# Side-chain changes in a minibinder against a bacterial DNA helicase

Target, a bacterial DNA helicase (possibly a single domain): MRKYGRVSEVDSENLMYAVIREVLSESDYSKYDVVMHVPLRMILSDLTKLNTRELSFATNHLTHVDFLIFSRLTHQPILVVEVDGFAYHNNEKQRERDQVKNAVLEKYNVPILRLSTVGSGEKQKLISALESMNVT

Starting binder: MASIAELVKSASEIWARKFGNPELFDKYLDESSEPALELAKTKDVDEFVKKMKEAAKKAISRRSLSAEQAEQAKNYYENAAKAFLIYFRNN

Here is the predicted structure of the unmutated complex.
Amino acid sequence: MRKYGRVSEVDSENLMYAVIREVLSESDYSKYDVVMHVPLRMILSDLTKLNTRELSFATNHLTHVDFLIFSRLTHQPILVVEVDGFAYHNNEKQRERDQVKNAVLEKYNVPILRLSTVGSGEKQKLISALESMNVT
Amino acid sequence: MASIAELVKSASEIWARKFGNPELFDKYLDESSEPALELAKTKDVDEFVKKMKEAAKKAISRRSLSAEQAEQAKNYYENAAKAFLIYFRNN
């Protein structure tokens, strides 16, 4: 956790940041970089694709993603990574918000990967997601 | 598209909550806002990156920060630079 410093008050996010940084330090993935806590509006370009519920969600100024992996060369968004935390599992309202976030990102062709810090193989899941991308 | 001022406000509120040190974080964002506004005006990416690096060095040197706090400050300025470049180059 402390190898890459602290980037959040939430320990699970600091653990996930370390996993992401470790993967991106490998030569095969050095063309990617990561940014954290990104306002969703900074990822989206044309809001006219969104229905009313999606638009309200996307234009809320507190709406953000945990991590965005992007191309170092072009700064193009590549993959959103979200951390499944304890609070996430206790809340039907949060599940609904996650569904809207998924729908919005799908409309802009930005894949989303949800990872748990209590699961096994999270590093390999991230690698598999990156390998499935046909990005130049 | 949203104005740079609106994006700075949104990022400020999100990052203050996520980093958990709102008074210090507000100062970091204030110091980074001028380079972001200039980037929108001049489109000079190289100057923006240079000014953000200078802001990070200045913020760290002006404060009595632990090694962990200094790393957090560097992460903030790098994160801000990346976020604004993503927005600028895709809008």

All structures and binding outcomes here are predictions, with no laboratory measurement behind them.

## Helix 2 and the main helices

L29Q probably left the binder holding the target about as tightly as before. Neither leucine nor glutamine at this helix 2 position made steady contact with the target, so the added polarity had little to act on. The starting design remained the incumbent, the best design so far.

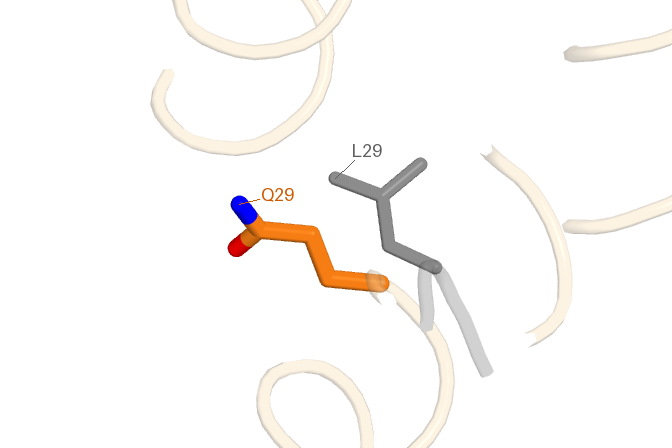
L29Q, with no target residue near enough to draw; close-ups show the old side chain in gray, the new in orange and target residues in blue. Throughout, dashed lines are the polar contacts of just the one model drawn; some don't hold up in repeat predictions, and the text doesn't count them.

When S3E/A11F/F19M/R89A was applied, binding was expected to strengthen. In helix 1, Phe11 packed against target Pro39, which alanine had only grazed, and Glu3 came just within reach of target Arg41. Met19 kept the contact with target Val7 but lost the one with His37. In helix 4, Ala89 gave up arginine's hydrogen bonds to target Leu73 and His75, but still lay against His75 and formed a backbone hydrogen bond to Gln76. An aromatic ring on proline is a favorable pairing and may have helped, though no change was tested alone. This variant became the incumbent.

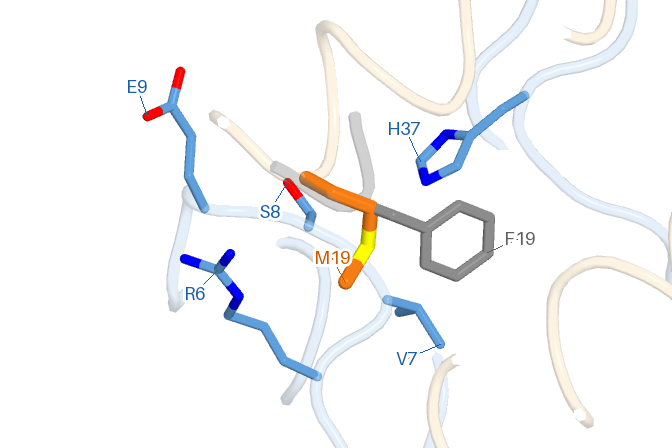
F19M, with target Val7, Glu9 and His37.

## Along helix 1

In predicted binding, L7Q was neither a gain nor a loss. Glutamine lay against target Arg41 and Met42 just as leucine had, suggesting that its methylene groups could stand in for a hydrophobic side chain here. The incumbent kept Leu7.

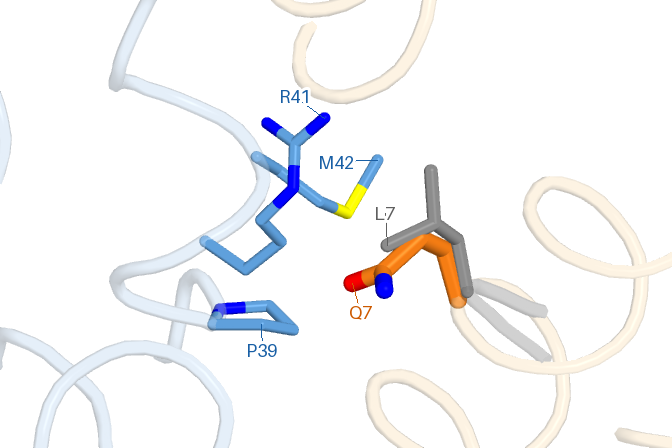
L7Q, with target Pro39, Arg41 and Met42.

R17E probably made the binder hold the target more tightly. Arginine had rested on target Leu62, whereas glutamate hardly reached it. Elsewhere, binder Asn75 gained contact with target Met36, binder Trp15 moved its hydrogen bond from the backbone of target Met36 to that of His37, and binder Glu13 lost its bond to target His61. These shifts offered no clear explanation. R17E was carried into the incumbent.

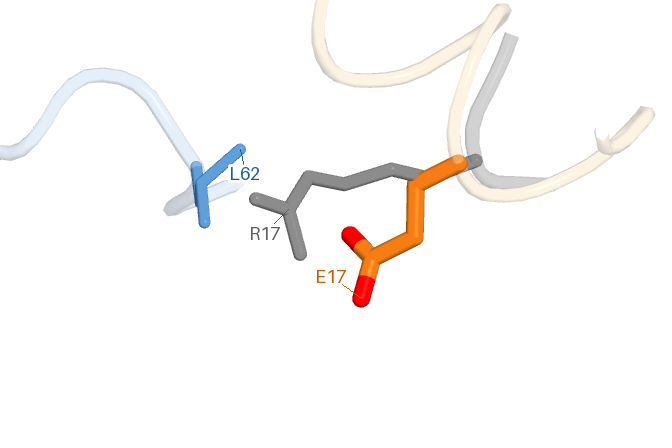
R17E, with target Leu62.

## Where helices 1 and 4 meet the target

With S10L/K18R/N79F/F84R applied, binding was expected to weaken sharply. Leu10 and Phe79 still touched the target but could not make the hydrogen bonds that serine and asparagine had formed with the backbone of target His61 and Met36, respectively. Arg18 preserved the salt bridge to target Glu13, while Arg84 largely lost phenylalanine's packing on target Met42. Covering backbone groups without a polar partner may have been costly, but the blame could not be divided. The variant was dropped.

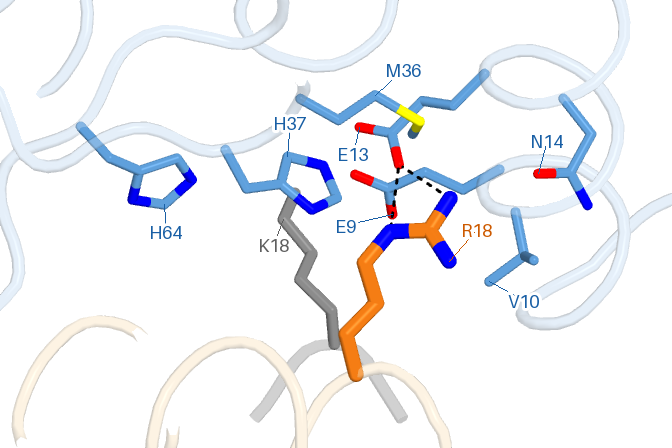
K18R, with target Glu9, Glu13, His37 and His64.

In terms of predicted binding, F84W was a step backward. Both rings sat against target Met42 from helix 4, so the contacts did not explain the loss; the larger indole may simply have fitted less well. Phe84 stayed.

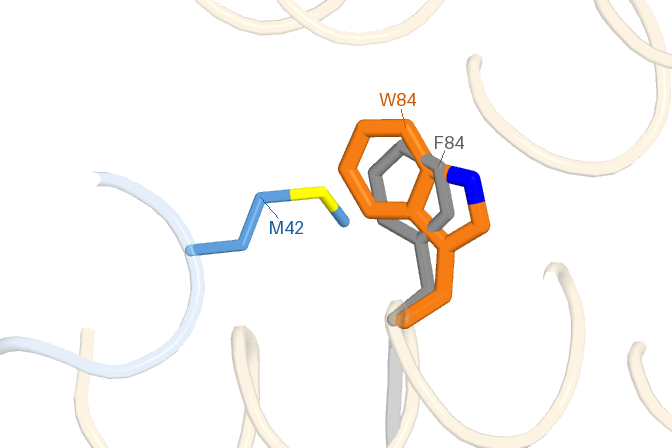
F84W, with target Met42.

E13Q probably left binding about as tight as the incumbent's. The binder's Glu13, in helix 1, had only brushed target His61 and Leu62, and glutamine settled against Leu62. The charge at this peripheral position appeared dispensable, but the change was not kept.

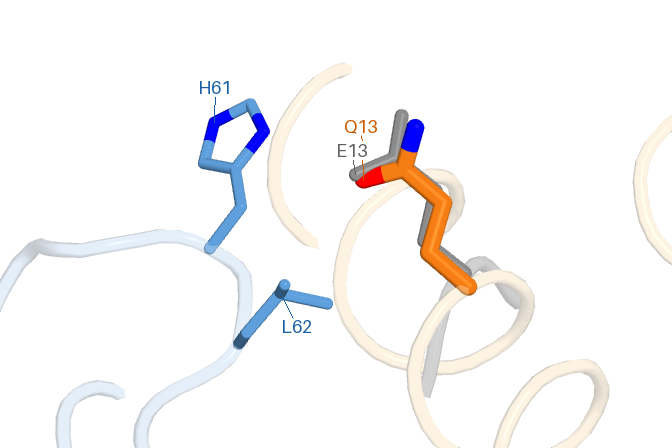
E13Q, with target His61 and Leu62.

## The surface of helix 2

When E38K was applied, binding was predicted to weaken. Neither side chain at this helix 2 position touched the target steadily. Binder Trp15 lost its hydrogen bond to target His37 and binder Asn75 its contact with target Met36, so the charge reversal may have acted indirectly. The incumbent stood.

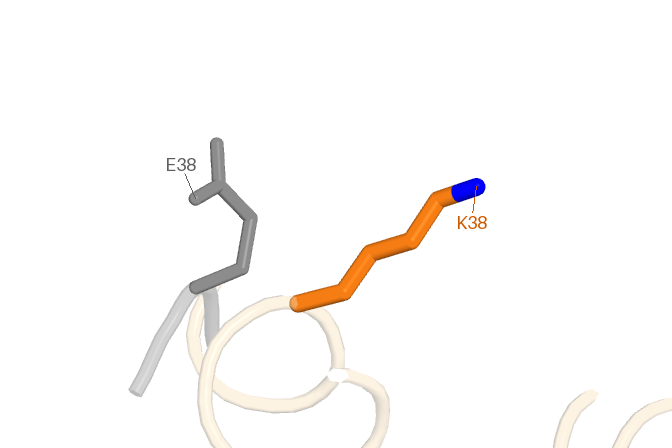
E38K, with no target residue near enough to draw.

## Helix 4 and the target's strands

For predicted binding, F11T/N75V/K82F/I86H was a long step backward. Thr11 still met target Pro39, but Val75 scarcely reached target Met36. Lys82 had formed a salt bridge with target Asp33, a hydrogen bond to the Val34 backbone, and packing on Val35 and Phe70; phenylalanine retained only the Phe70 contact. His86 put a polar ring where isoleucine had fitted among target Ile43, Leu68 and Phe70. The last two changes were plausible causes, though neither was isolated, and none was kept.

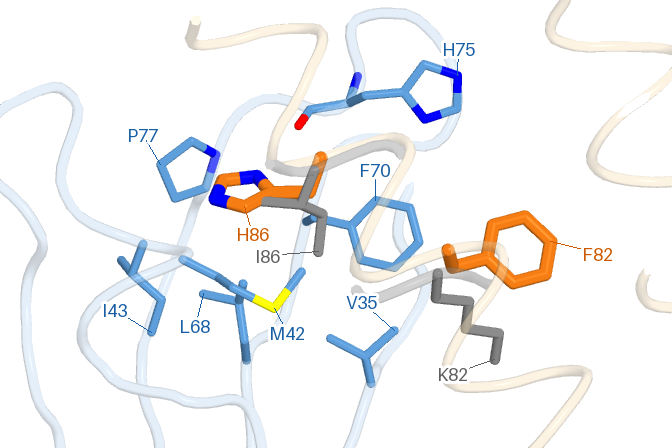
I86H and K82F, with target Val35, Ile43, Leu68, Phe70 and His75.

N90L probably loosened the binder's hold. Asparagine, at the end of helix 4, had hydrogen-bonded to target Gln76, while leucine instead lay against Ile43, Leu44, Ser45 and Pro77. The broader packing apparently did not repay the lost polar interaction at this loop. Asn90 was retained.

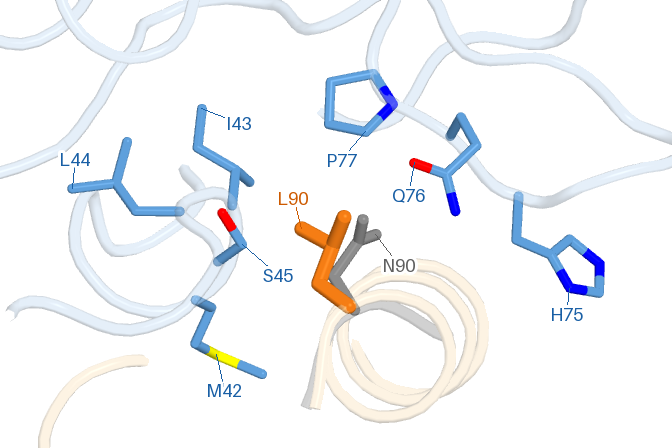
N90L, with target Ile43, Leu44, Ser45, Gln76 and Pro77.

Once Q72E was introduced, binding was expected to weaken. Neither residue at this helix 4 position made steady target contact, and the loss had no evident structural cause. Set beside R17E, it argued against negative charge being helpful everywhere. The change was discarded.

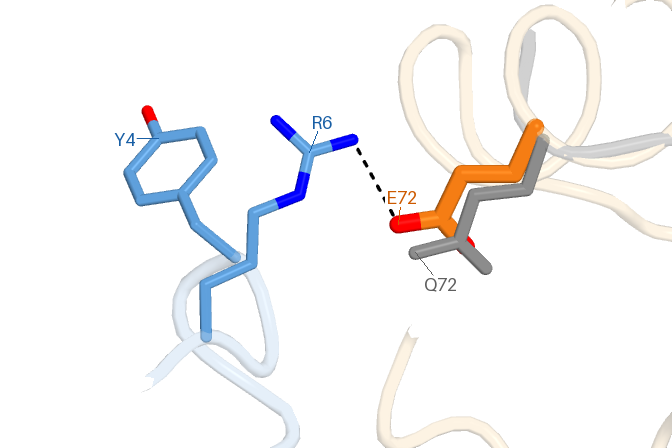
Q72E, with target Tyr4 and Arg6.

N79L was a large setback in predicted binding, and the variant could not be placed on the target with confidence. Asparagine had rested on target Val35 and hydrogen-bonded to the backbone of Met36. Leucine is similar in size but has no amide, which suggested that this bond helped anchor helix 4 to the strand. Asn79 stayed.

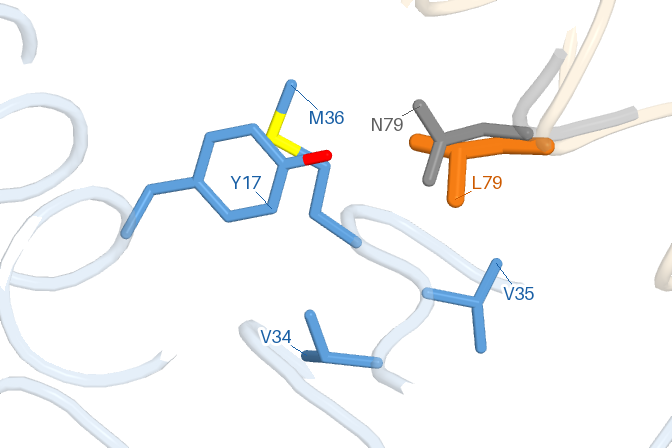
N79L laid onto the incumbent's pose, with target Tyr17, Val34, Val35 and Met36.

K58E/N75F/I86V/N90L probably left binding much weaker. Position 58, in helix 3, made no steady contact before or after. Phe75 extended asparagine's contact with target Met36 to Val7 and Tyr17, while the shorter Val86 lost target Ile43 and picked up Pro77. Leu90 again forfeited the bond to target Gln76. N90L had been unfavorable alone, and the larger drop suggested a further cost from the other changes. The variant was set aside.

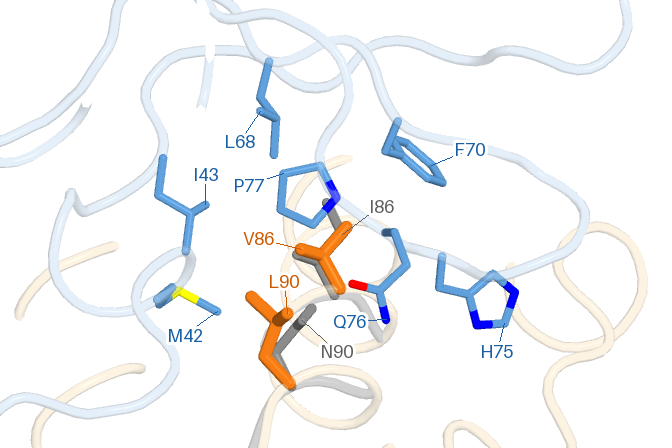
I86V and N90L, with target Ile43, Leu68, Phe70, Gln76 and Pro77.

When E13Y/N79V/Y87E/N90S was applied, binding was predicted to fall steeply. Tyr13 gained packing on target His61, but the helix 4 changes all gave something up. Val79 lost the bond to the target Met36 backbone, Glu87 barely reached the Met42 that tyrosine had covered, and Ser90 no longer bonded to target Gln76. This agreed with the earlier single changes at 79 and 90, without showing which loss dominated. The incumbent was unchanged.

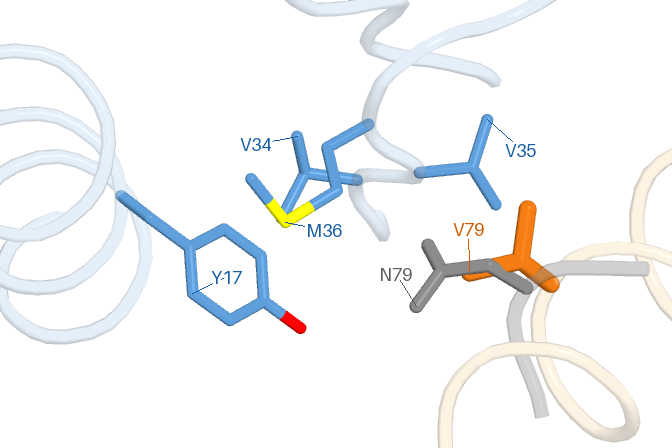
N79V, with target Tyr17, Val34, Val35 and Met36.

## The flanks of the interface

In predicted binding, L85R fell behind the incumbent. Both side chains leaned on target His75 from helix 4, so the contacts left the loss unexplained. A compact, uncharged group may suit that ring better than a long cation. Leu85 was kept.

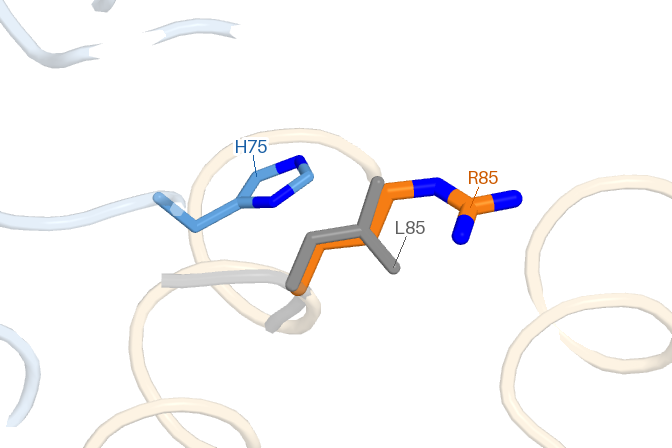
L85R, with target His75.

K18L probably weakened the binder's grip. From helix 1, lysine had formed a salt bridge with target Glu13 and lain along His37 and His64. Leucine kept only the His37 contact, and binder Trp15 lost its bond to that residue's backbone. The site seemed to need both reach and positive charge, and Lys18 stayed.

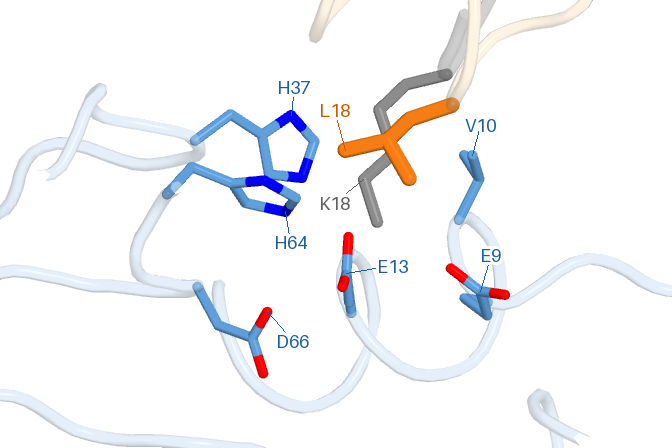
K18L, with target Glu13, His37, His64 and Asp66.

With E6R/E13F/F84L/I86A in place, binding was expected to weaken greatly. Arg6 lost glutamate's hydrogen bond to target His61, while Phe13 lay on target Leu62 and Leu84 still met target Met42. Ala86 touched target His75 but was too short for Ile43, Leu68 and Phe70. Vacating that hydrophobic patch was a likely contributor, though it was not tested separately. The variant was dropped.

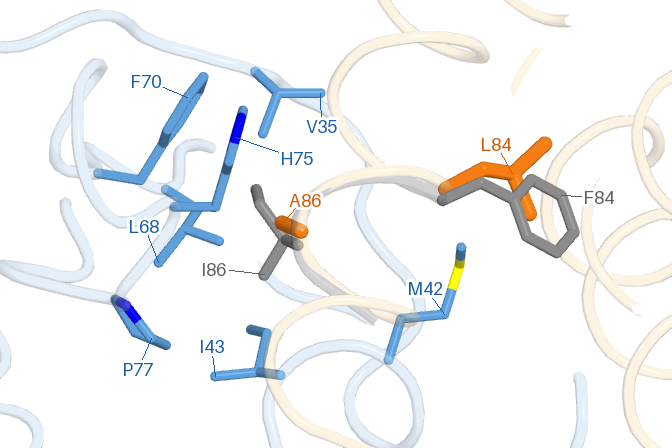
I86A and F84L, with target Met42, Ile43, Leu68, Phe70 and His75.

In terms of predicted binding, E6N/K18E/N79D/K82E was a major step backward, and no reliable bound arrangement emerged. In the incumbent's pose, Glu18 and Glu82 would have faced target Glu13 and Asp33, turning salt bridges into likely repulsion. Asp79 lacked asparagine's hydrogen-bond donor, and the shorter Asn6 might have missed target His61. None of these changes was carried forward.

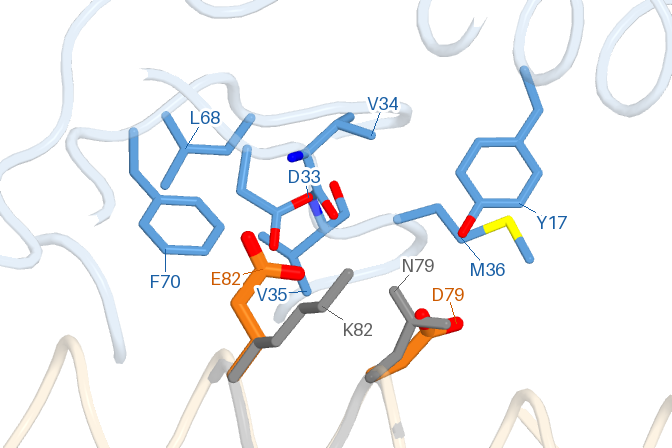
N79D and K82E laid onto the incumbent's pose, with target Asp33, Val34, Val35, Met36 and Phe70.

K9Y probably left the binder holding less tightly. Lysine in helix 1 had only skimmed target His61, and tyrosine found no steady partner. Binder Asn75 also lost contact with target Met36, but these small differences gave no firm explanation. Lys9 was retained.

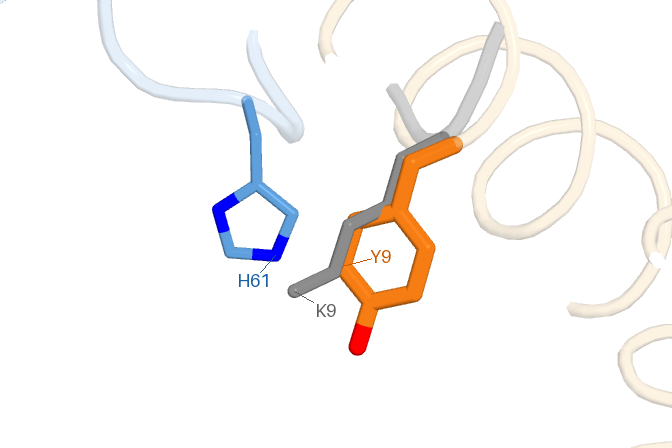
K9Y, with target His61.

## What this target wants from a binder

The best design overall carried S3E/A11F/R17E/F19M/R89A. It was predicted to bind more tightly than the start, with a confidently modelled interface.

Final binder: MAEIAELVKSFSEIWAEKMGNPELFDKYLDESSEPALELAKTKDVDEFVKKMKEAAKKAISRRSLSAEQAEQAKNYYENAAKAFLIYFANN

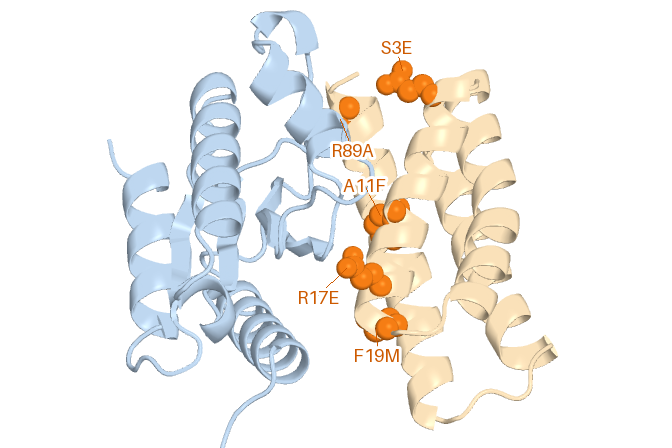
The final complex, with the target in pale blue, the binder in pale orange and side chains that differ from the start as orange spheres.

The predictions favored a binder whose helices 1 and 4 combined hydrophobic packing with well-placed polar groups. Single changes gave the clearest support to an amide at binder position 79 for the target Met36 backbone, a long cation at 18 for target Glu13, and asparagine at 90 for target Gln76. They also favored Phe84 on target Met42, Leu85 on target His75, and glutamate over arginine at 17.

Evidence from combined changes was less direct. It pointed to Lys82 for target Asp33 and Val34, a full-sized aliphatic Ile86 for target Ile43, Leu68 and Phe70, and aromatic Phe11 and Tyr87 for target Pro39 and Met42. In the final model, binder Glu3 paired with target Arg41, binder Glu6 and Ser10 bonded to target His61, and the untested Ile14 and Trp15 packed around target His37.

Binder positions 7, 13 and 29 tolerated glutamine. The predictions disfavored replacing hydrogen-bonding side chains with hydrophobic ones, placing acids opposite the target's acids, and enlarging Phe84. Even positions without steady contact, such as 38 and 72, were not always free to change.